Substitutions in a minibinder against Phaeosphaeria nodorum ATG12

The binder covered two neighbouring surfaces of the ubiquitin-like protein ATG12: an extended, largely nonpolar segment leading into a helix near the N terminus, and an aromatic patch bordered by lysines and arginines. All statements about binding rest on computed assessments of modelled structures, with nothing measured.

Target sequence: MSAQEERIPEDDDTTEAPLTMAASVVLTNLPRDASKALETAGSLNVQKITVRLHPIGSAPALTQRVFKLSTNQRFDTIVRFLRKRLGVKEHESVFCYVGSVFAPGLDEGVGGLWSGEELVVGYAMAPAFG

Starting binder sequence: DSLSEKDFKEIELEVNIFELEDGSIYKDAFVKLKDKSGKSYDVDVELFKDGTANGKAFDENGNPVEIDYLRKLTIFVISLIVKKRFQ

The two are predicted to dock like this:
């Protein structure tokens, strides 16, 4: 097992190249305060909204395509989550759309984009028009 | 040998909590750093309920960093989270 890969798997979380350069690392003994600090972050529940990710064109469908965020988080938070789920490399582009509008500014507040229904974010691996 | 805030000219920290469709919670922290030489790094740290973390870091060209530095950056980001507590 594991350590091969990351612990966790294909098993859980976890798992490395010859030496000098690595895209990721897994740490197993977090300071107790870090875990506690993150757990209490969610307890300040601001209004939450549901976000739905929708593929456009040839973009791959995702299994985790619906989630909730607090309205005080930014649009770029959604974009980074999406990129992680797609597995795209840092230099690869993902194009996002809300309604008929090409991507809002990344610093736009999610609450400002929400209209009382779920926020639908379309995504494409190439611009919709080429 | 550990990194601290004084090693960087600029630090931007964002902590994010996602409630997934199956009811589970996904947590991460995203940090933009600029060191004293002017080099920039994006650091992403996922935190899991079992007390583990996954750290990723890329330089301004999108290239990975040396593994020992990646480990130091990841630990540093975790220390920022503890210090700032939701900021």
């Amino acid at each position: 097992m594991s350590a091969q890969e990351e612990r966790i798997p294909e098993d859980d979380d976890t798992t490395e190249a010859p030496l000098t350069m690595a895209a990721s690392v897994v740490l197993t003994n977090l300071p107790r305060d870090a875990s506690k600090a993150l757990e209490t972050a969610g307890s300040l529940n601001v209004q939450k909204i549901t976000v739905r990710l929708h593929p456009i064109g040839s973009a791959p469908a995702l299994t985790q395509r619906v989630f909730k965020l607090s309205t005080n988080q930014r649009f770029d938070t959604i974009v980074r989550f999406l990129r992680k789920r797609l597995g795209v490399k840092e230099h690869e582009s993902v194009f996002c759309y809300v309604g008929s509008v090409f991507a809002p500014g990344l610093d736009e507040g999610v609450g400002g984009l929400w209209s009382g229904e779920e926020l639908v974010v379309g995504y494409a691996m190439a611009p919709a028009f080429g | 040998d550990s990194l601290s805030e004084k090693d960087f000219k600029e630090i931007e920290l964002e902590v994010n909590i996602f409630e997934l469709e199956d009811g589970s919670i996904y947590k991460d922290a995203f940090v933009k750093l600029k060191d004293k030489s002017g080099k920039s790094y994006d650091v992403d740290v996922e935190l899991f309920k079992d007390g583990t973390a996954n750290g990723k870091a890329f330089d301004e060209n999108g290239n990975p960093v040396e593994i020992d530095y990646l480990r130091k950056l990841t630990i540093f980001v975790i220390s920022l989270i503890v210090k700032k507590r939701f900021q």

The 87-residue binder had four strands and a helix. Its fourth strand paired with the target backbone at V25 and L27, its helix followed the target from A22 to A41, and its first strand lay against target F67, L69 and F81. Each variant was made from, and compared with, the best design so far, termed the template.

1. E21->M altered a binder loop residue that lay against target V66 and shared a backbone hydrogen bond with it. The predicted effect was negative. Methionine still touched V66, but the hydrogen bond was lost, as was the contact of binder L20 with target F81. Since either residue can make a backbone bond, the substitution probably shifted the loop.

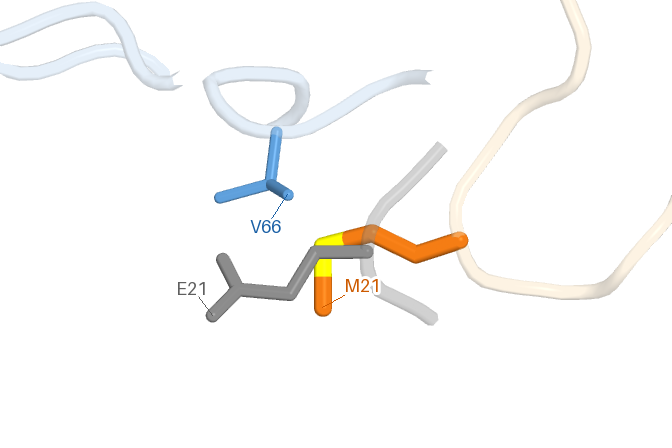
Binder E21->M beside target V66, with the old side chain in gray, the new one in orange and the target in blue. Each close-up shows one of several predicted models, with close polar atoms joined by dashes; the discussion ignores those that don't recur across predictions.

2. In F58->Y + I75->Y, the fourth-strand phenylalanine had contacted target A23 and E90, and the helix isoleucine had rested on target L27. Predicted binding was essentially unchanged, and the template was retained. Both tyrosines kept their predecessors' partners, suggesting that these sites had room for them.

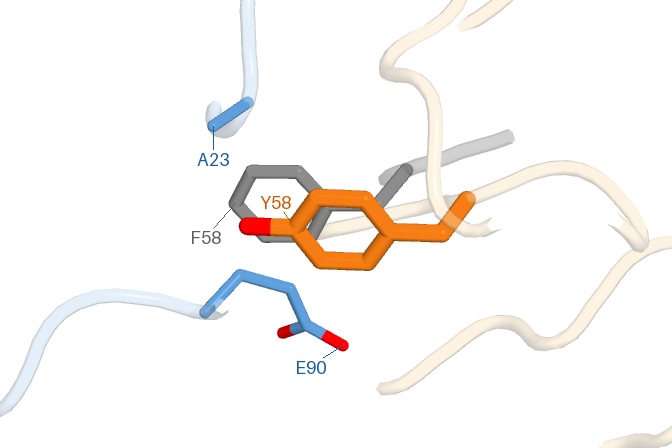
Binder F58->Y with target A23 and E90.

3. F18->I + P64->L replaced a first-strand ring seated among target F67, L69, T77 and F81, and a loop proline that grazed target M21, A22 and A23. This variant was a poorer predicted binder. L64 engaged its neighbours more fully, but I18 reached only F67 and F81. Incomplete filling of the aromatic patch was a plausible cause, although the proline replacement may also have mattered.

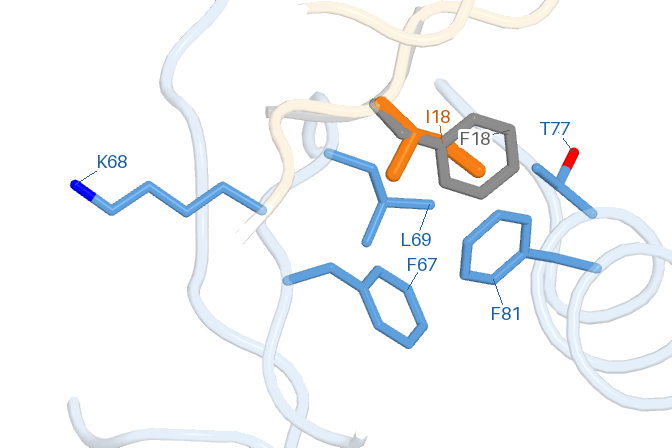
Binder F18->I among target F67, K68, L69, T77 and F81.

4. F18->V + T74->F changed the same ring on the aromatic patch, together with a helix threonine that touched target L27. Predicted binding was sharply reduced. The binder could not be placed reliably, so no new contacts could be assigned. Valine may have been too small for the patch, phenylalanine may have crowded L27, or both.

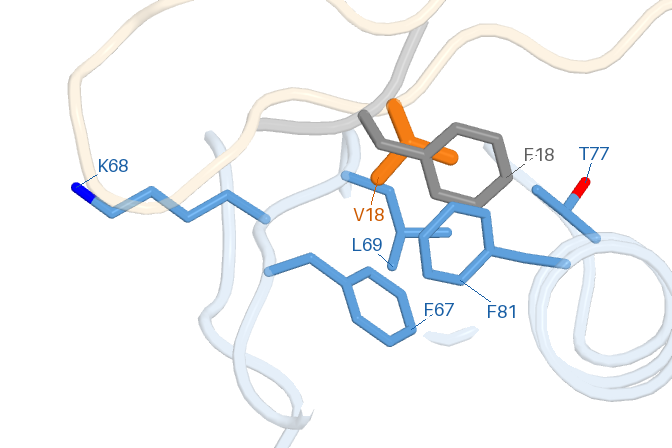
Binder F18->V with target F67, K68, L69, T77 and F81.

5. F86->N exchanged a ring near the end of the binder helix, lying on target T40 and A41, for a small amide. There was no appreciable change in predicted binding. Asparagine found no lasting partner on the target, which suggested that the ring's contacts had contributed little.

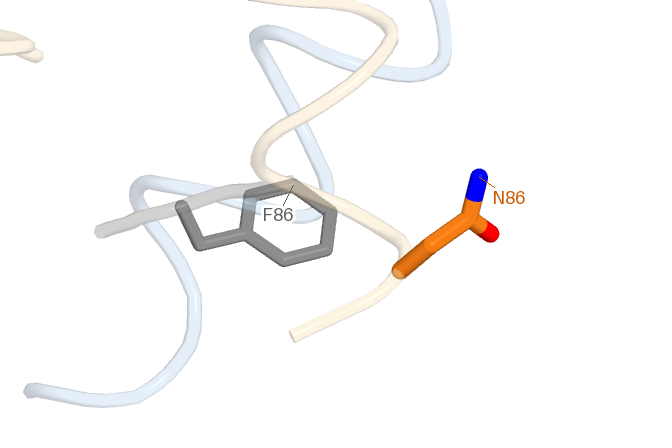
Binder F86->N, with the old binder overlaid on the new pose.

6. I75->Y alone replaced the helix isoleucine that rested on target L27. Predicted binding was improved, and the variant became the template. Tyrosine kept the L27 contact, while binder V82 gained one with target A37. The broader side chain may have covered this nonpolar stretch better. Comparison with variant 2 suggested that F58->Y had offset the benefit there.

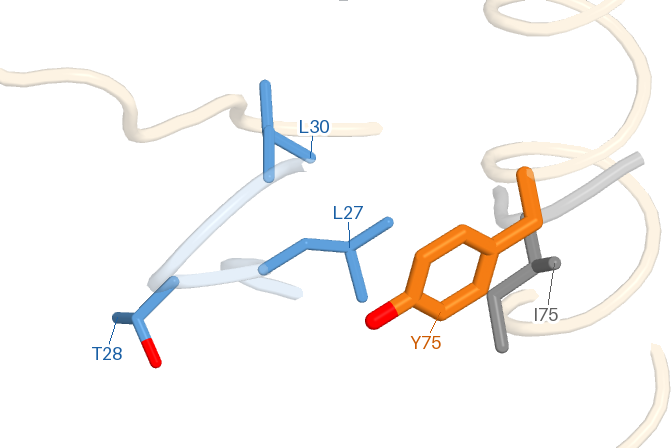
Binder I75->Y near target L27, T28 and L30.

7. F58->Y + R85->L altered the ring beside target A23 and E90 and a helix arginine that touched target A37 and hydrogen-bonded to T40. The predicted effect was slightly negative. Y58 retained only E90, and L85 met target A41 in place of the arginine's partners. Loss of either the A23 contact or the hydrogen bond could have accounted for the small cost.

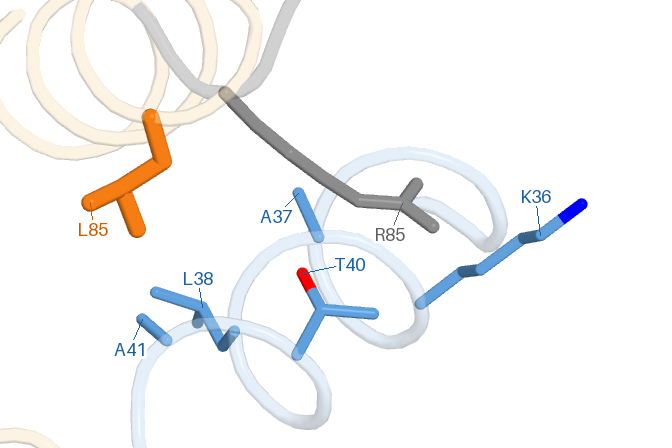
Binder R85->L alongside target K36, A37, L38, T40 and A41.

8. K27->I + N54->I replaced a second-strand lysine that lay against target L38 and E39 and bonded to their backbone, and a fourth-strand asparagine that skimmed target S24, V25 and V26. The result was a better predicted binder, and both substitutions were carried forward. I27 contacted L38, nearby binder I25 gained target L38 and G42, and I54 made only marginal contact. A more nonpolar surface around L38 may have helped, as may isoleucine's preference for strands, but neither substitution was tested alone.

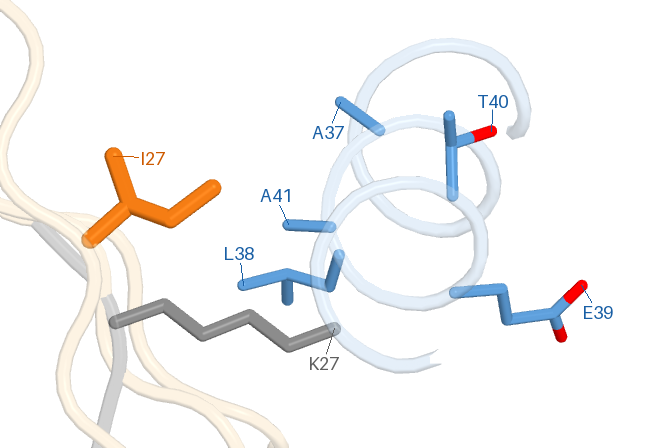
Binder K27->I against target residues A37 through A41.

9. F30->I + L47->I + F86->N combined changes at three sites. Second-strand F30 had rested on target R80, third-strand L47 had brushed target L30 and L38, and F86 had covered target T40, A41 and L44. Predicted binding was slightly reduced. I30 kept R80 and I47 settled against L38, but N86 only grazed target A37. The salt bridge from binder E14 to R80 also disappeared, so several small losses may have added up.

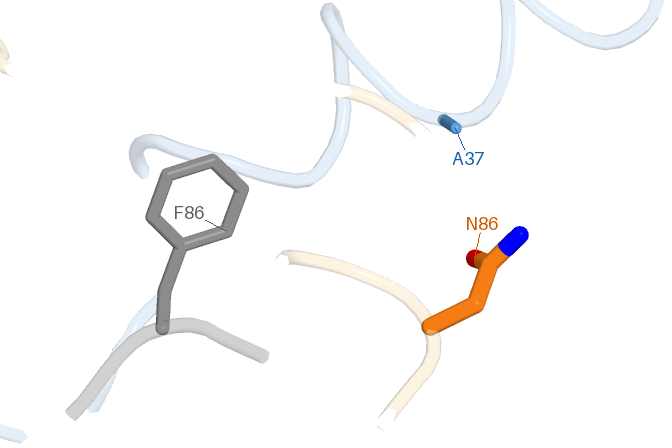
Binder F86->N near target A37, with the old binder overlaid on the new pose.

10. F30->I + L47->I + F58->Y again changed the residues facing target R80 and, loosely, L30 and L38, this time with the ring on target A23. The predicted effect was about neutral. I30 and Y58 preserved the earlier contacts, and I47 engaged L38 more closely. Salt bridges to target R80 and R85 were lost elsewhere, possibly cancelling any gain in packing.

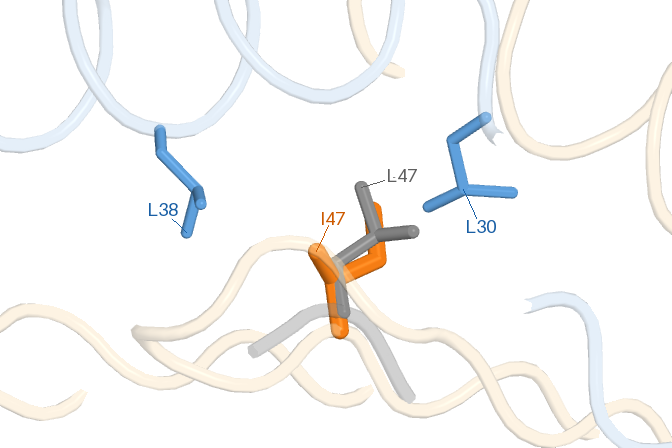
Binder L47->I with target L30 and L38.

11. L47->I + F86->N replaced the leucine at the edge of target L30 and L38 and the ring over target T40, A41 and L44. Predicted binding stayed level with the template. I47 again met L38, while N86 made only glancing contact with target K36 and T40. The comparison with variant 9 pointed to a small cost from F30->I, although none was evident in variant 10.

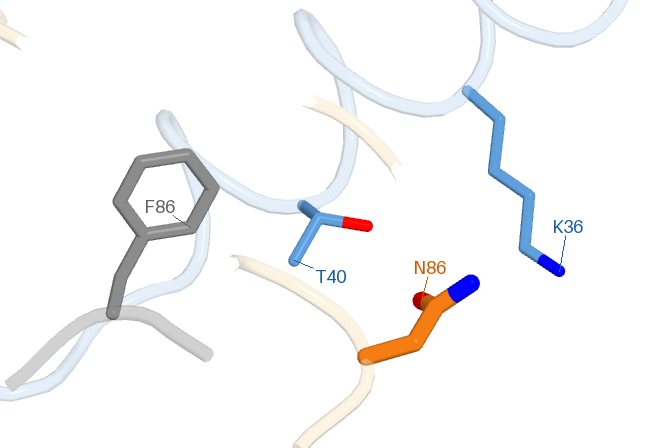
Binder F86->N near target K36 and T40, with the old binder overlaid on the new pose.

12. In L47->I + F58->Y + R85->L, the leucine had lightly touched target L30 and L38, the phenylalanine had lain on target A23, and the arginine now lacked a stable partner. The predicted effect was slightly positive, and all three entered the template. I47 contacted L38, Y58 kept A23, and L85 lay across target A37, T40 and A41. Unlike in variant 7, the arginine had no hydrogen bond to give up, which may have favored leucine on this alanine-rich face. The individual contributions were not separated.

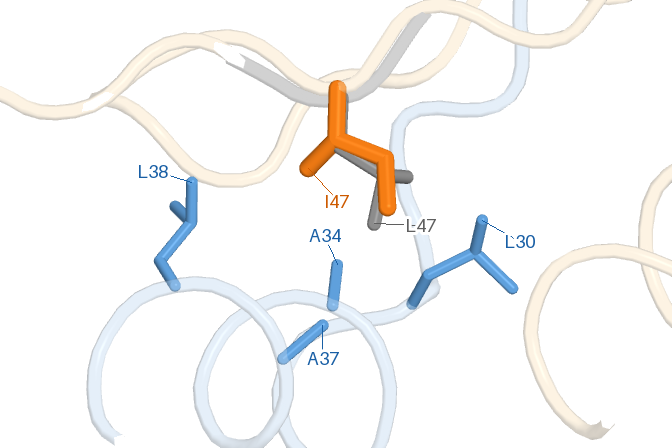
Binder L47->I among target L30, A34, A37 and L38.

13. Y58->W enlarged the fourth-strand ring that sat on target A23. Predicted binding was effectively the same. Tryptophan left A23 and only skirted target E90, suggesting that close packing at this position was not essential.

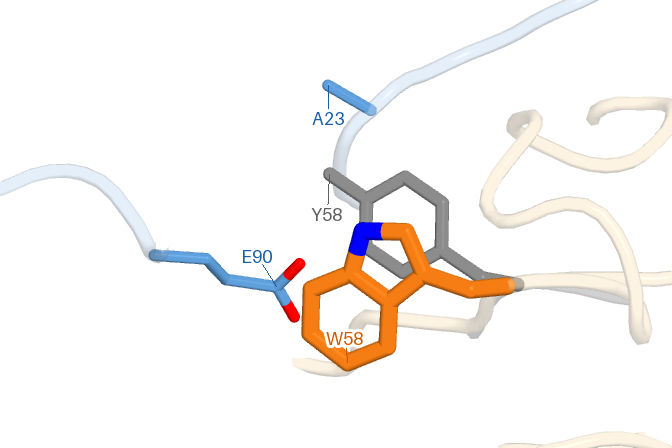
Binder Y58->W with target A23 and E90.

14. E19->I + K56->D removed a first-strand glutamate that formed a salt bridge with target K48 and a backbone hydrogen bond with K68, and reversed the charge of a fourth-strand lysine on target S24. The variant was a poorer predicted binder. I19 preserved the backbone bond and touched K48 without pairing with its charge, while D56 gained a hydrogen bond to S24. The missing salt bridge was a likely cause, though a cost from the aspartate could not be excluded.

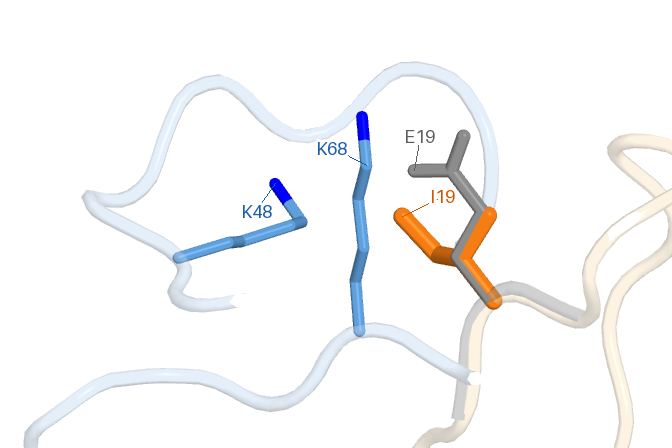
Binder E19->I beside target K48 and K68.

15. A53->M + K56->N changed two fourth-strand residues, the alanine bonded through its backbone to target L27 and the lysine resting on target S24. Little changed in predicted binding. Methionine kept the backbone bond and extended along target L27 to P31, and asparagine hydrogen-bonded to S24. Binder I17 and I27 lost contact with target A41, which may have balanced these gains.

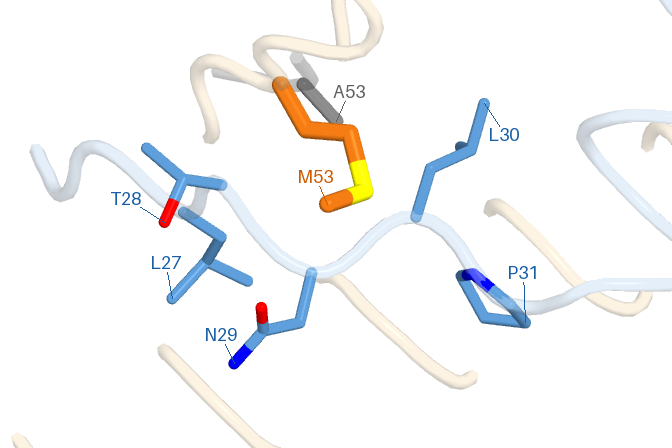
Binder A53->M along target residues L27 through P31.

16. F18->Y + L70->Y modified the ring among target F67, L69, T77 and F81 and a helix leucine over target A22, S24 and V25. The predicted effect was negligible. Y18 retained the whole patch and bonded to the T77 backbone, while Y70 bonded to the backbone of target A23 and S24. Keeping a ring at position 18 appeared to preserve the fit, and the new hydrogen bonds may only have repaid the cost of taking hydroxyl groups out of water.

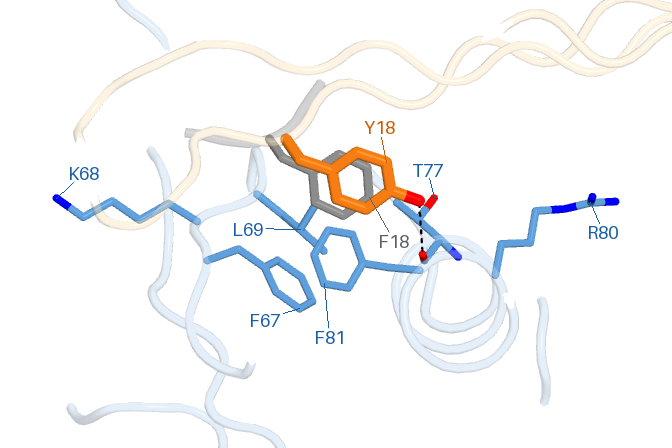
Binder F18->Y among target F67, L69, T77, R80 and F81.

17. E66->D shortened an acidic loop residue that leaned on target M21. Predicted binding was about unchanged. Aspartate scarcely reached M21, so that contact was probably of minor importance.

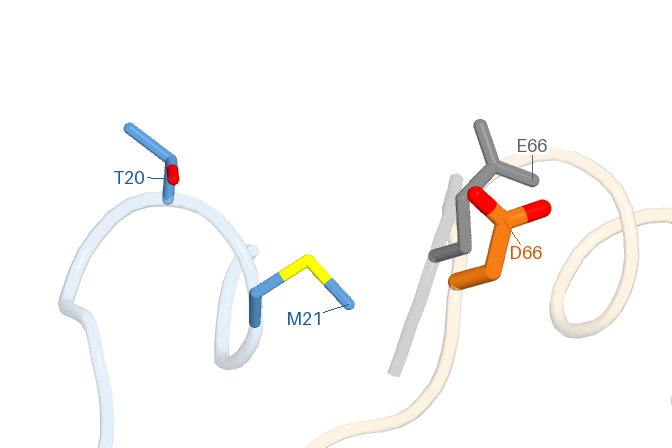
Binder E66->D near target T20 and M21.

18. E14->I + I47->Y replaced a first-strand glutamate that formed salt bridges with target R74 and R80 but lay near acidic D76, and the third-strand isoleucine on target L38. Predicted binding was slightly improved, and both substitutions were kept. Y47 spanned target L30, L38 and E39 and hydrogen-bonded to E39. I14 only brushed R74, while binder D28 and D44 took over the pairing with R80. The gain could have come from the tyrosine's reach, from relief of repulsion near D76, or from both.

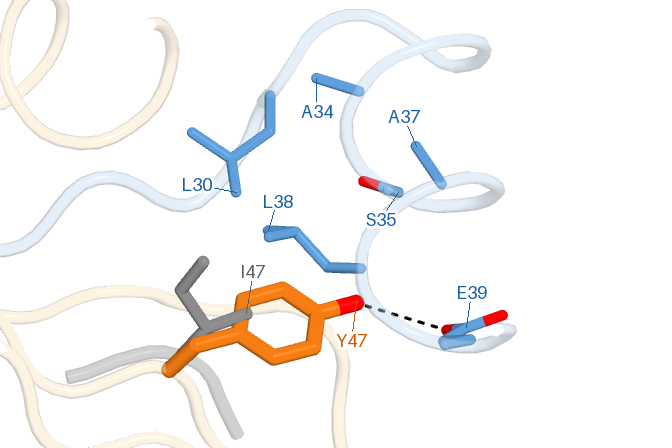
Binder I47->Y with target L30, A34, S35, A37, L38 and E39.

Variant 18 was the best design overall and a far better predicted binder than the start, from which it differed by E14->I + K27->I + L47->Y + N54->I + F58->Y + I75->Y + R85->L.

Final binder sequence: DSLSEKDFKEIELIVNIFELEDGSIYIDAFVKLKDKSGKSYDVDVEYFKDGTAIGKAYDENGNPVEIDYLRKLTYFVISLIVKKLFQ

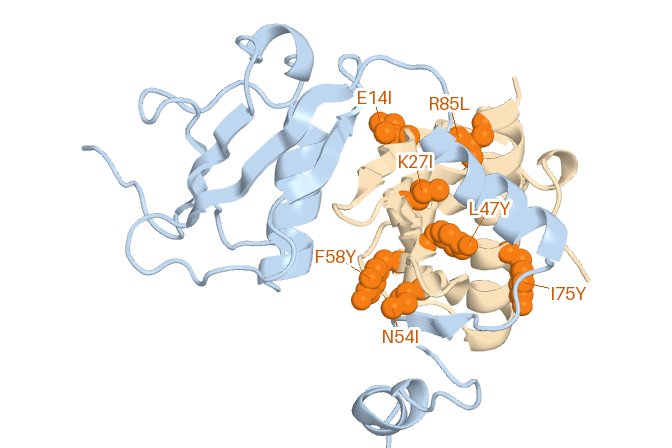
The final complex, with the target in pale blue, the binder in pale orange and the side chains that differ from the start as orange spheres.

Along the target's extended segment and helix, the predictions favored backbone pairing supported by broad nonpolar cover. Binder positions 53, 55, 65 and 67 supplied the backbone hydrogen bonds. Tyrosine at binder position 75, over target L27, L30 and P31, was the only substitution to improve predicted binding on its own. Binder I27 and Y47 around target L38, I54 on target V26 and L85 on target A41 were favored within combinations. Binder positions 58, 66 and 86 were comparatively tolerant, and extra contacts from positions 53 and 70 brought no net predicted gain in the pairs tried.

On the aromatic patch, the predictions favored phenylalanine or tyrosine at binder position 18, with acidic residues facing the basic rim: binder E19 toward target K48, and binder D28, D44 and E46 toward target R80, K84 and R85. They argued against methionine in place of binder E21 and, with the caution due to paired substitutions, against a smaller aliphatic residue at 18, a bulky ring at 74, or loss of the charge at 19 combined with an acid at 56.